# Side-chain substitutions in a minibinder against a Bacillaceae sortilin-domain protein

The site on this sortilin N-terminal domain-containing protein from Bacillaceae posed a mixed chemical problem. Acidic loops lay among histidines, aromatic rings and methionines, so a helical binder had to cover nonpolar surface while accommodating charged and hydrogen-bonding groups. All structures were computed, and every statement about binding rests on a prediction of interface quality.

The target sequence: MKKGLMASIITLSLFVISACSNDTDQIDSFMHIHGLEYSQHDESIFLATHMGLINLNEDSWELVGDPEHQHDFMGYTIIDEDLMISSGHPGARSDYVDPLGVIISHDSGETWEPIALYEEVDFHLLHVNEGNQEFMYGIDVYNSNLYRSNNGGYEWEMVDTTGLPGPVASVLSLTSHPQSPDYLLAGTETGLYESSDGGQTWALKENNLSASSFQTLDSDSEDLVAYLFGEKEGLYLSEDFGETWASLNFKVDDDYIMYISNHPTDDEMLVLGSMKQSIYETKDFGKTWEVLAEEGSRKN

The 76-residue starting binder: MDEDFEDFFRELMEEIYEALENGGSLEELRELSKMLYEFIRTATPEDKRRYRREIYDLFYILIWARMFYRNKEKKR

Folding the sequences together gives this model.
Amino acid sequence: MKKGLMASIITLSLFVISACSNDTDQIDSFMHIHGLEYSQHDESIFLATHMGLINLNEDSWELVGDPEHQHDFMGYTIIDEDLMISSGHPGARSDYVDPLGVIISHDSGETWEPIALYEEVDFHLLHVNEGNQEFMYGIDVYNSNLYRSNNGGYEWEMVDTTGLPGPVASVLSLTSHPQSPDYLLAGTETGLYESSDGGQTWALKENNLSASSFQTLDSDSEDLVAYLFGEKEGLYLSEDFGETWASLNFKVDDDYIMYISNHPTDDEMLVLGSMKQSIYETKDFGKTWEVLAEEGSRKN
Amino acid sequence: MDEDFEDFFRELMEEIYEALENGGSLEELRELSKMLYEFIRTATPEDKRRYRREIYDLFYILIWARMFYRNKEKKR
Repeated sequence: MKKGLMASIITLSLFVISACSNDTDQIDSFMHIHGLEYSQHDESIFLATHMGLINLNEDSWELVGDPEHQHDFMGYTIIDEDLMISSGHPGARSDYVDPLGVIISHDSGETWEPIALYEEVDFHLLHVNEGNQEFMYGIDVYNSNLYRSNNGGYEWEMVDTTGLPGPVASVLSLTSHPQSPDYLLAGTETGLYESSDGGQTWALKENNLSASSFQTLDSDSEDLVAYLFGEKEGLYLSEDFGETWASLNFKVDDDYIMYISNHPTDDEMLVLGSMKQSIYETKDFGKTWEVLAEEGSRKN
Repeated sequence: MDEDFEDFFRELMEEIYEALENGGSLEELRELSKMLYEFIRTATPEDKRRYRREIYDLFYILIWARMFYRNKEKKR
């Protein structure tokens, strides 16, 4: 270790002590986005981070749940009004063992319990089929395996995969067709891939175009929003589940959108989370945008 | 515990960060990514838990770096 690193550690420690006053306990910054979802109760946003789940409200940003349930969430998704599912790592005050496997909350993130693959997997991507929430896919980064559930995340089977351009853990984005849970799209750094057999075999769909994120918009259409890169760059809408794309005229410079959530009842609202920890929201389906956070810092 | 794992992982981390600081080539970044993946694949569950944050940071940093270099080479 170099002397500069040691000095930085000491300075950071002093700065942290000063920043922990009661008047500065309001949440106005975060380090990493691990998930981003509109609440199903109101227009607030749940932000999954390495230090727990944060509720982004117009008035305040507040950490959700008791300290023993404030985990480092990965693959965070809202299934239903109060029902949430995730993977990740136990927080500092948790008695659970790392990794958490698949965890579920029945109270909007206040408490969490493992339901499957405890101590076995860390799903960085966890996808719930929009049309039938019994079907789920998880990408485990510990062993680079694809997993599939058909009973709401309580039982999982490993999928033997072929045809992807690299390890399964290097997949950037994953989605399934709302009316055909066995039909998948995967964004990779070298192209878009598709599977029609639940992820067992993969074929190249586009070699000069890929996606860093996907979001299906509803259960009874083929509408899919994606952040594309390559021959197309920016936020795009497909009305045919990725066969054709129309620009929403939004892109970020030297960054990628890694998370997209659409509002459950207002089809014009989207919220985006970027790799550089910025958060963007539209309330008119991309005509105008508001920056909610810039590089991990809340915007007023 | 597995002190050979810790020493090797630290050296791999340093190689990755050095390549990122010096603007490593796309080929070099791909090779480092393969080394990291193979290293993780052969690690014990305990070692993966102990270094989970570092592993995630390196894994995603390398993916992002390769995507960034590819975008710089795209045609106008």

Each trial was compared with the working design, the best one up to that point. Substitutions always refer to the binder.

## Trial 1: F59A

F59, in binder helix 3, rested on target A169. Cutting it to alanine weakened the modelled interaction. The variant could not be placed reliably, perhaps because a methyl group left empty the space the ring had filled.

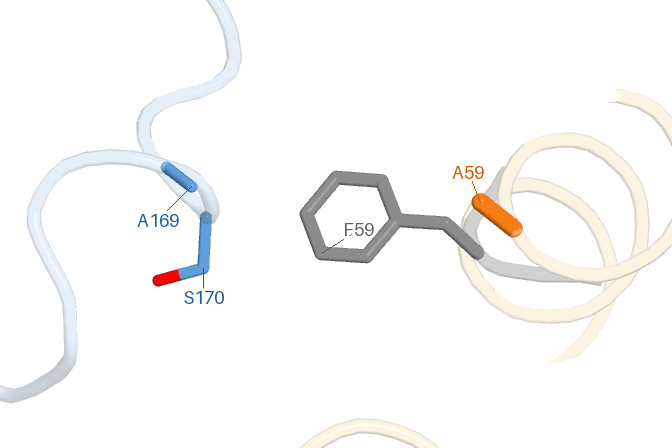
F59A near target A169 and S170, with the old side chain gray, the new one orange and target residues blue. In every panel, a dashed line is a polar contact in that particular model; only those that persist from model to model count as bonds in the text.

## Trial 2: I40L, R52K and F68M

I40 in helix 2 lay against target Y142. In helix 3, R52 touched target H89 and paired with D72, while F68 grazed D254 and Y256. Predicted binding stayed about the same. In a shifted pose, L40 only brushed Y142, K52 paired with D98, and M68 lay along target residues 254–256 and K276. Binder R70 left E189, so gains and losses may have cancelled.

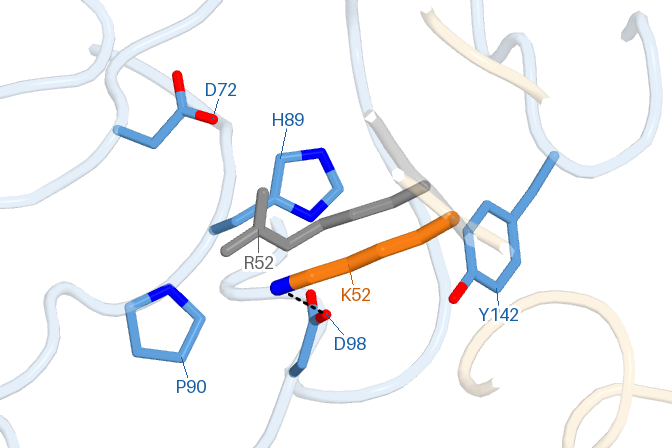
R52K with target D72, H89 and D98.

## Trial 3: K48V, M67V and N71L

K48 leaned on target Y142. Further along helix 3, M67 contacted target L172, F229 and Y256, and N71 hydrogen-bonded to Y256. Together the substitutions were predicted to weaken binding. No dependable pose emerged, and shorter reach or lost polar groups could each have contributed.

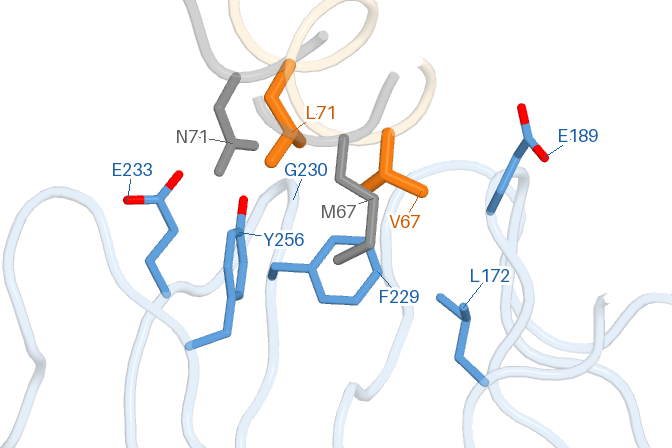
M67V and N71L near target L172, F229 and Y256.

## Trial 4: R49E

R49 in helix 3 lay against target D98. With glutamate there, the modelled interaction got weaker. The binder's placement became uncertain, plausibly because the new carboxylate faced an acidic patch that included D98 and E119.

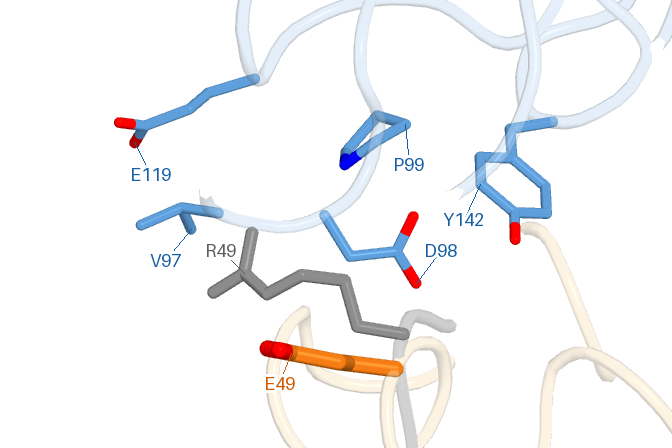
R49E beside target D98 and E119.

## Trial 5: R53E

R53, one turn further on, only skimmed target H50. Reversing its charge left predicted binding essentially unchanged. E53 skimmed H50 too, although binder R52 lost its salt bridge to D72. Position 53 seemed too peripheral for charge to matter much.

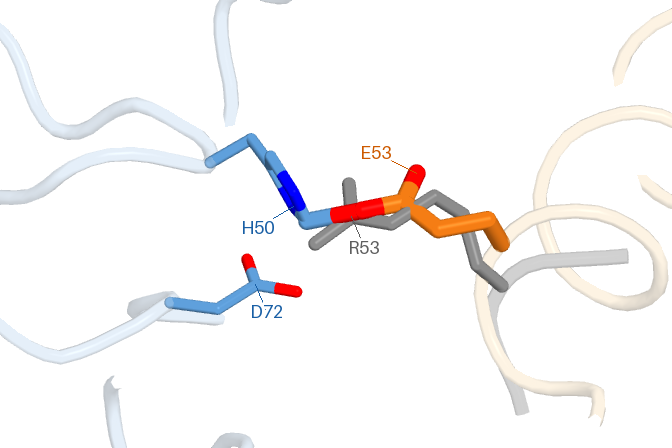
R53E with target H50 and D72.

## Trial 6: K48R, Y60A and N71S

K48 touched target Y142, Y60 contacted and hydrogen-bonded to H124, and N71 bonded to Y256. The combination was predicted to weaken binding. It gave no trustworthy pose. Removing the tyrosine ring was a plausible cause, but no variant tested that alone.

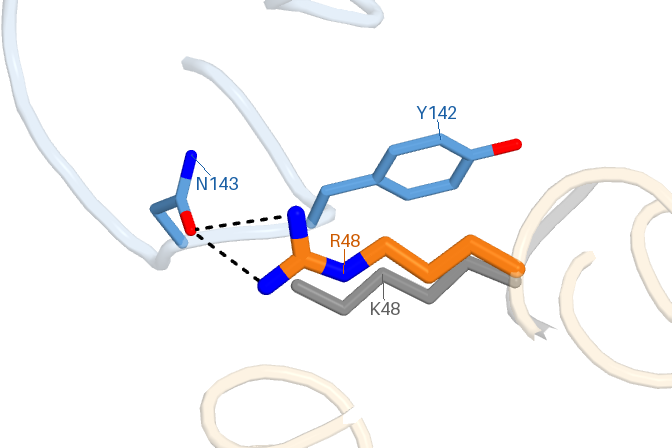
K48R beside target Y142 and N143.

## Trial 7: P45M

P45, early in helix 3, had no lasting contact with the target. Methionine made the modelled interaction far stronger, and this variant became the working design. M45 settled against target P99 and Y142, whose rings suited a flexible, nonpolar side chain.

The pose also shifted. Binder R49 gained a salt bridge to E119, R52 traded D72 for a hydrogen bond to the P90 backbone, and Y60 reached H32, while N71 lost its bond to Y256. The benefit probably combined new packing with this reseating.

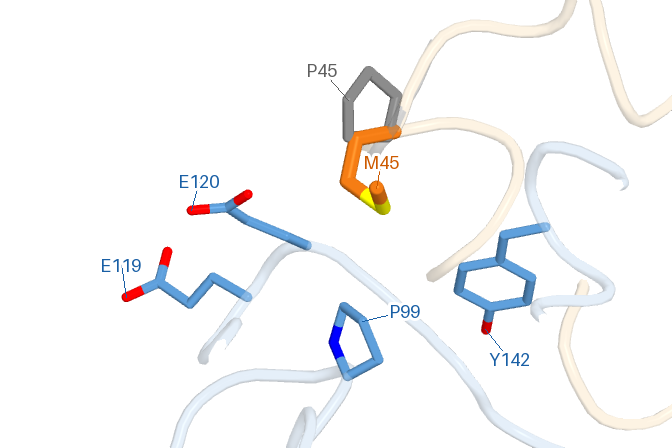
P45M with target P99, E119 and Y142.

## Trial 8: M67I

M67 packed against target L172, F229 and Y256, with a backbone hydrogen bond to Y256. Isoleucine was predicted to weaken binding. I67 kept F229 and Y256 and reached E189, but lost L172 and the bond. The binder moved, and R30 lost its salt bridge to target E189. The branched side chain apparently fitted less well in these surroundings.

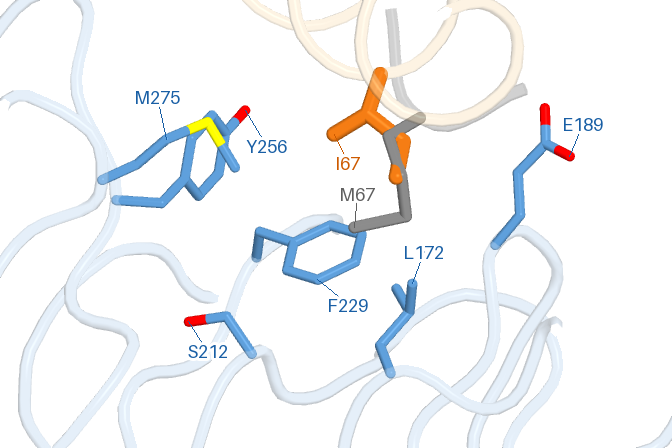
M67I among target L172, E189, F229 and Y256.

## Trial 9: I63H, M67I and R70A

These positions ran along one face of helix 3. I63 touched target L172 and M275, M67 sat as before, and R70 lay on F229 and bonded to the E189 backbone. The modelled interaction got stronger, and all three substitutions were carried forward.

H63 kept isoleucine's partners and added M258, I67 contacted L172, F229, Y256 and M258, and A70 rested on E189. Binder R30 and R66 gained hydrogen bonds to the backbones of target P165 and S170. Since M67I alone had been unfavorable, its fit probably depended on its neighbors, though no single substitution could be credited.

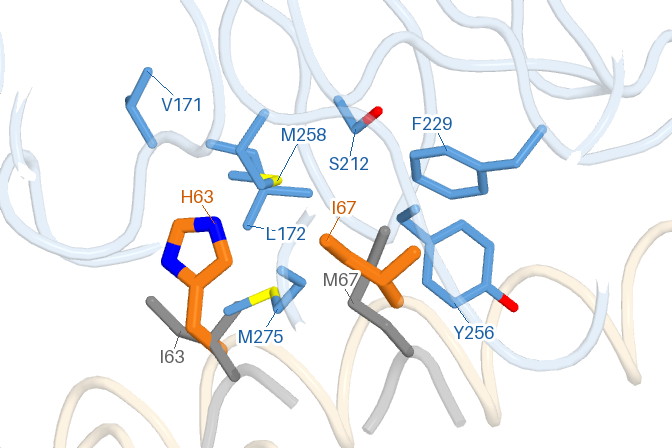
M67I and I63H with target L172, F229, Y256, M258 and M275.

## Trial 10: R41A

R41 in helix 2 lay against target N143. Trimming it to alanine was predicted to strengthen binding, and A41 joined the working design. It still touched N143, while binder N71 and K74 lost hydrogen bonds to Y256 and the T190 backbone. The contacts did not explain the gain.

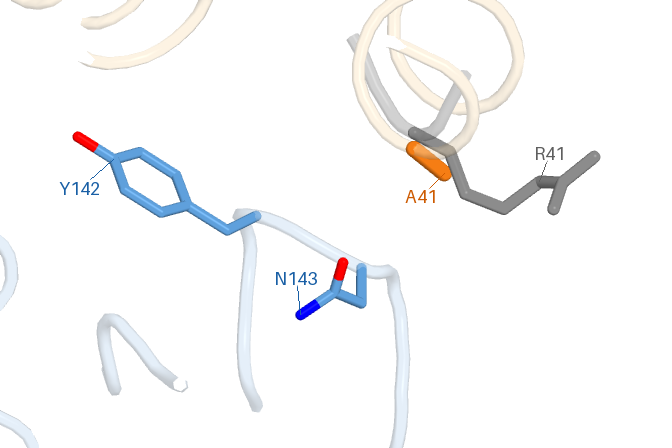
R41A beside target Y142 and N143.

## Trial 11: R52V

R52 now touched target H89 and formed a salt bridge with D98. Valine made little difference to the modelled interaction, and arginine stayed. V52 kept H89, while binder K74 and K75 picked up contacts with T190 and G230. The salt bridge appeared dispensable, or else those gains offset its loss.

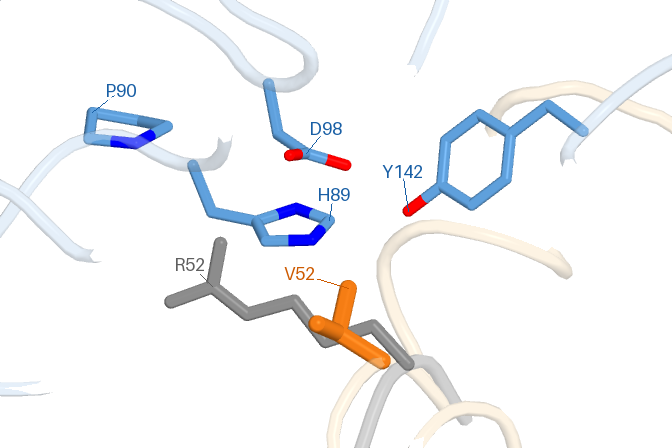
R52V with target H89 and D98.

## Trial 12: Y56I

Y56, midway along helix 3, sat among target H32, H34, M74 and H124 and hydrogen-bonded to H34. Predicted binding held roughly level with isoleucine, and tyrosine was retained. I56 touched H89 instead, and binder N71 regained its bond to Y256. For all its contacts, the ring seemed replaceable.

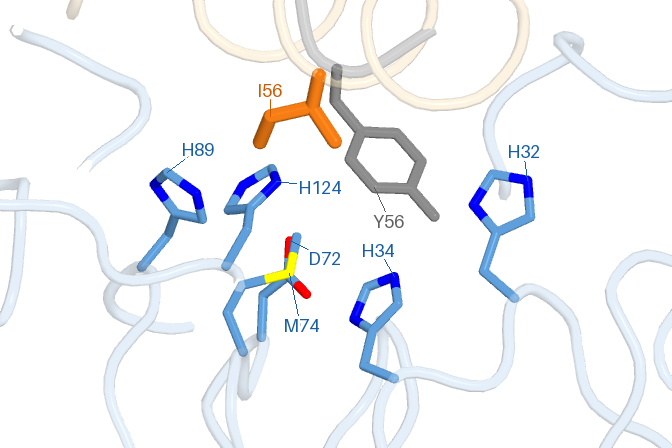
Y56I among target H32, H34, M74, H89 and H124.

## Trial 13: R49Y

R49 lay on target D98, bonded to its backbone and paired with E119. With tyrosine, the modelled interaction became far weaker. Y49 still touched D98 but made neither polar interaction, and binder R52 lost its own bridge to D98. Taken with R49E, this suggested that the acidic patch needed a positive hydrogen-bond donor here.

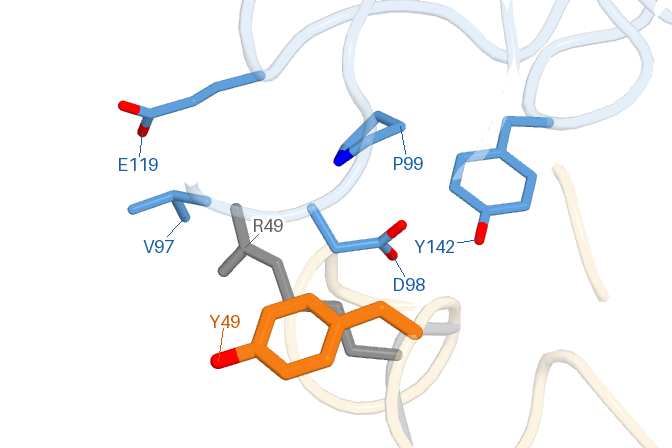
R49Y beside target D98 and E119.

## Trial 14: R52H, R66L and F68Y

R52 engaged target H89 and D98, R66 paired with E189 and bonded to the S170 backbone, and F68 touched L5. This set was predicted to weaken binding. H52 kept only H89, L66 merely rested on E189, and Y68 grazed D254 and Y256. Binder R30 also lost its bond to P165. Because position 52 had tolerated valine, the loss of R66's polar contacts was a reasonable suspect, though untested alone.

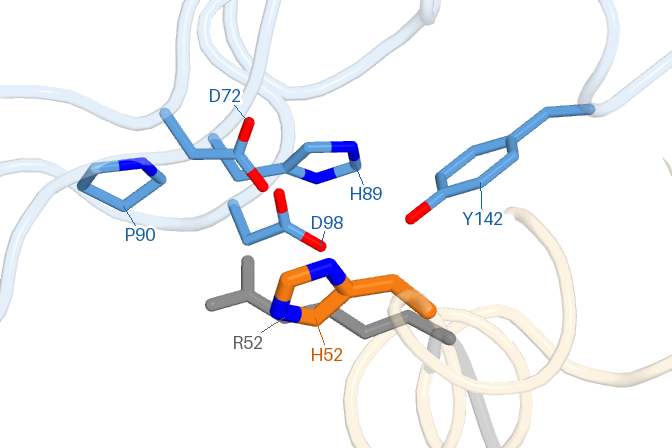
R52H with target H89 and D98.

## Trial 15: A41N, I67N and K75I

A41 touched target N143, I67 lay in the patch of L172, F229, Y256 and M258, and K75 paired with E233. The modelled interaction weakened sharply. No credible pose remained. Putting an amide against nonpolar surface and removing a salt bridge were both plausible costs, but could not be separated.

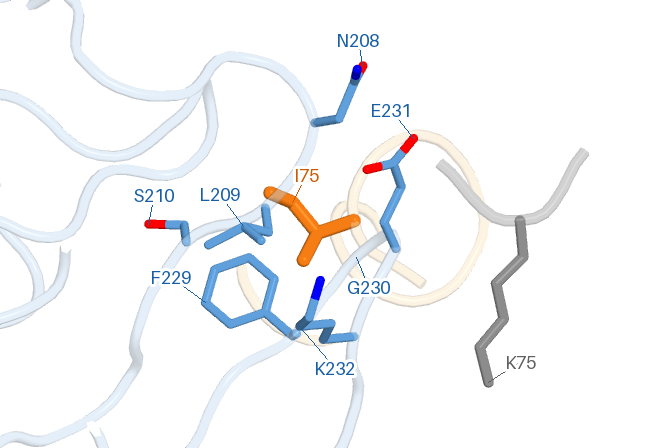
K75I near target F229, G230 and E231, with the variant laid onto the earlier design's pose.

## What the predictions favored

The best design came from trial 10 and carried R41A, P45M, I63H, M67I and R70A. Its interface was modelled with confidence, and it was predicted to bind far more strongly than the starting design.

The final sequence: MDEDFEDFFRELMEEIYEALENGGSLEELRELSKMLYEFIATATMEDKRRYRREIYDLFYILHWARIFYANKEKKR

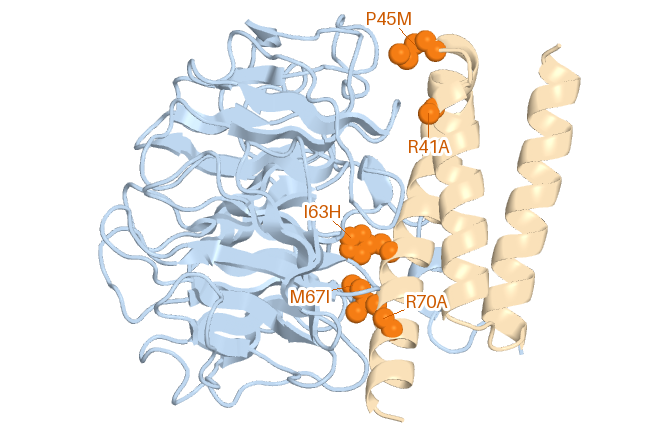
The final complex, with the target pale blue, the binder pale orange and side chains that differ from the start as orange spheres.

Helix 3 carried most of the interface. Single substitutions gave the clearest predicted preferences: methionine at 45 against target P99 and Y142, arginine at 49 facing D98 and E119, a large ring at 59, and alanine over arginine at 41. The predictions also favored H63, I67 and A70 as a set, with the first two covering the nonpolar surface around target L172 and M258.

Less directly, they supported keeping Y60 near the target's histidines and positive side chains at 66 and 75, opposite E189 and E233. Positions 52, 53 and 56 tolerated some change. The choices to avoid were an acidic or aromatic residue at 49, alanine at 59, isoleucine at 67 without its accompanying substitutions, and probably a polar side chain at 67.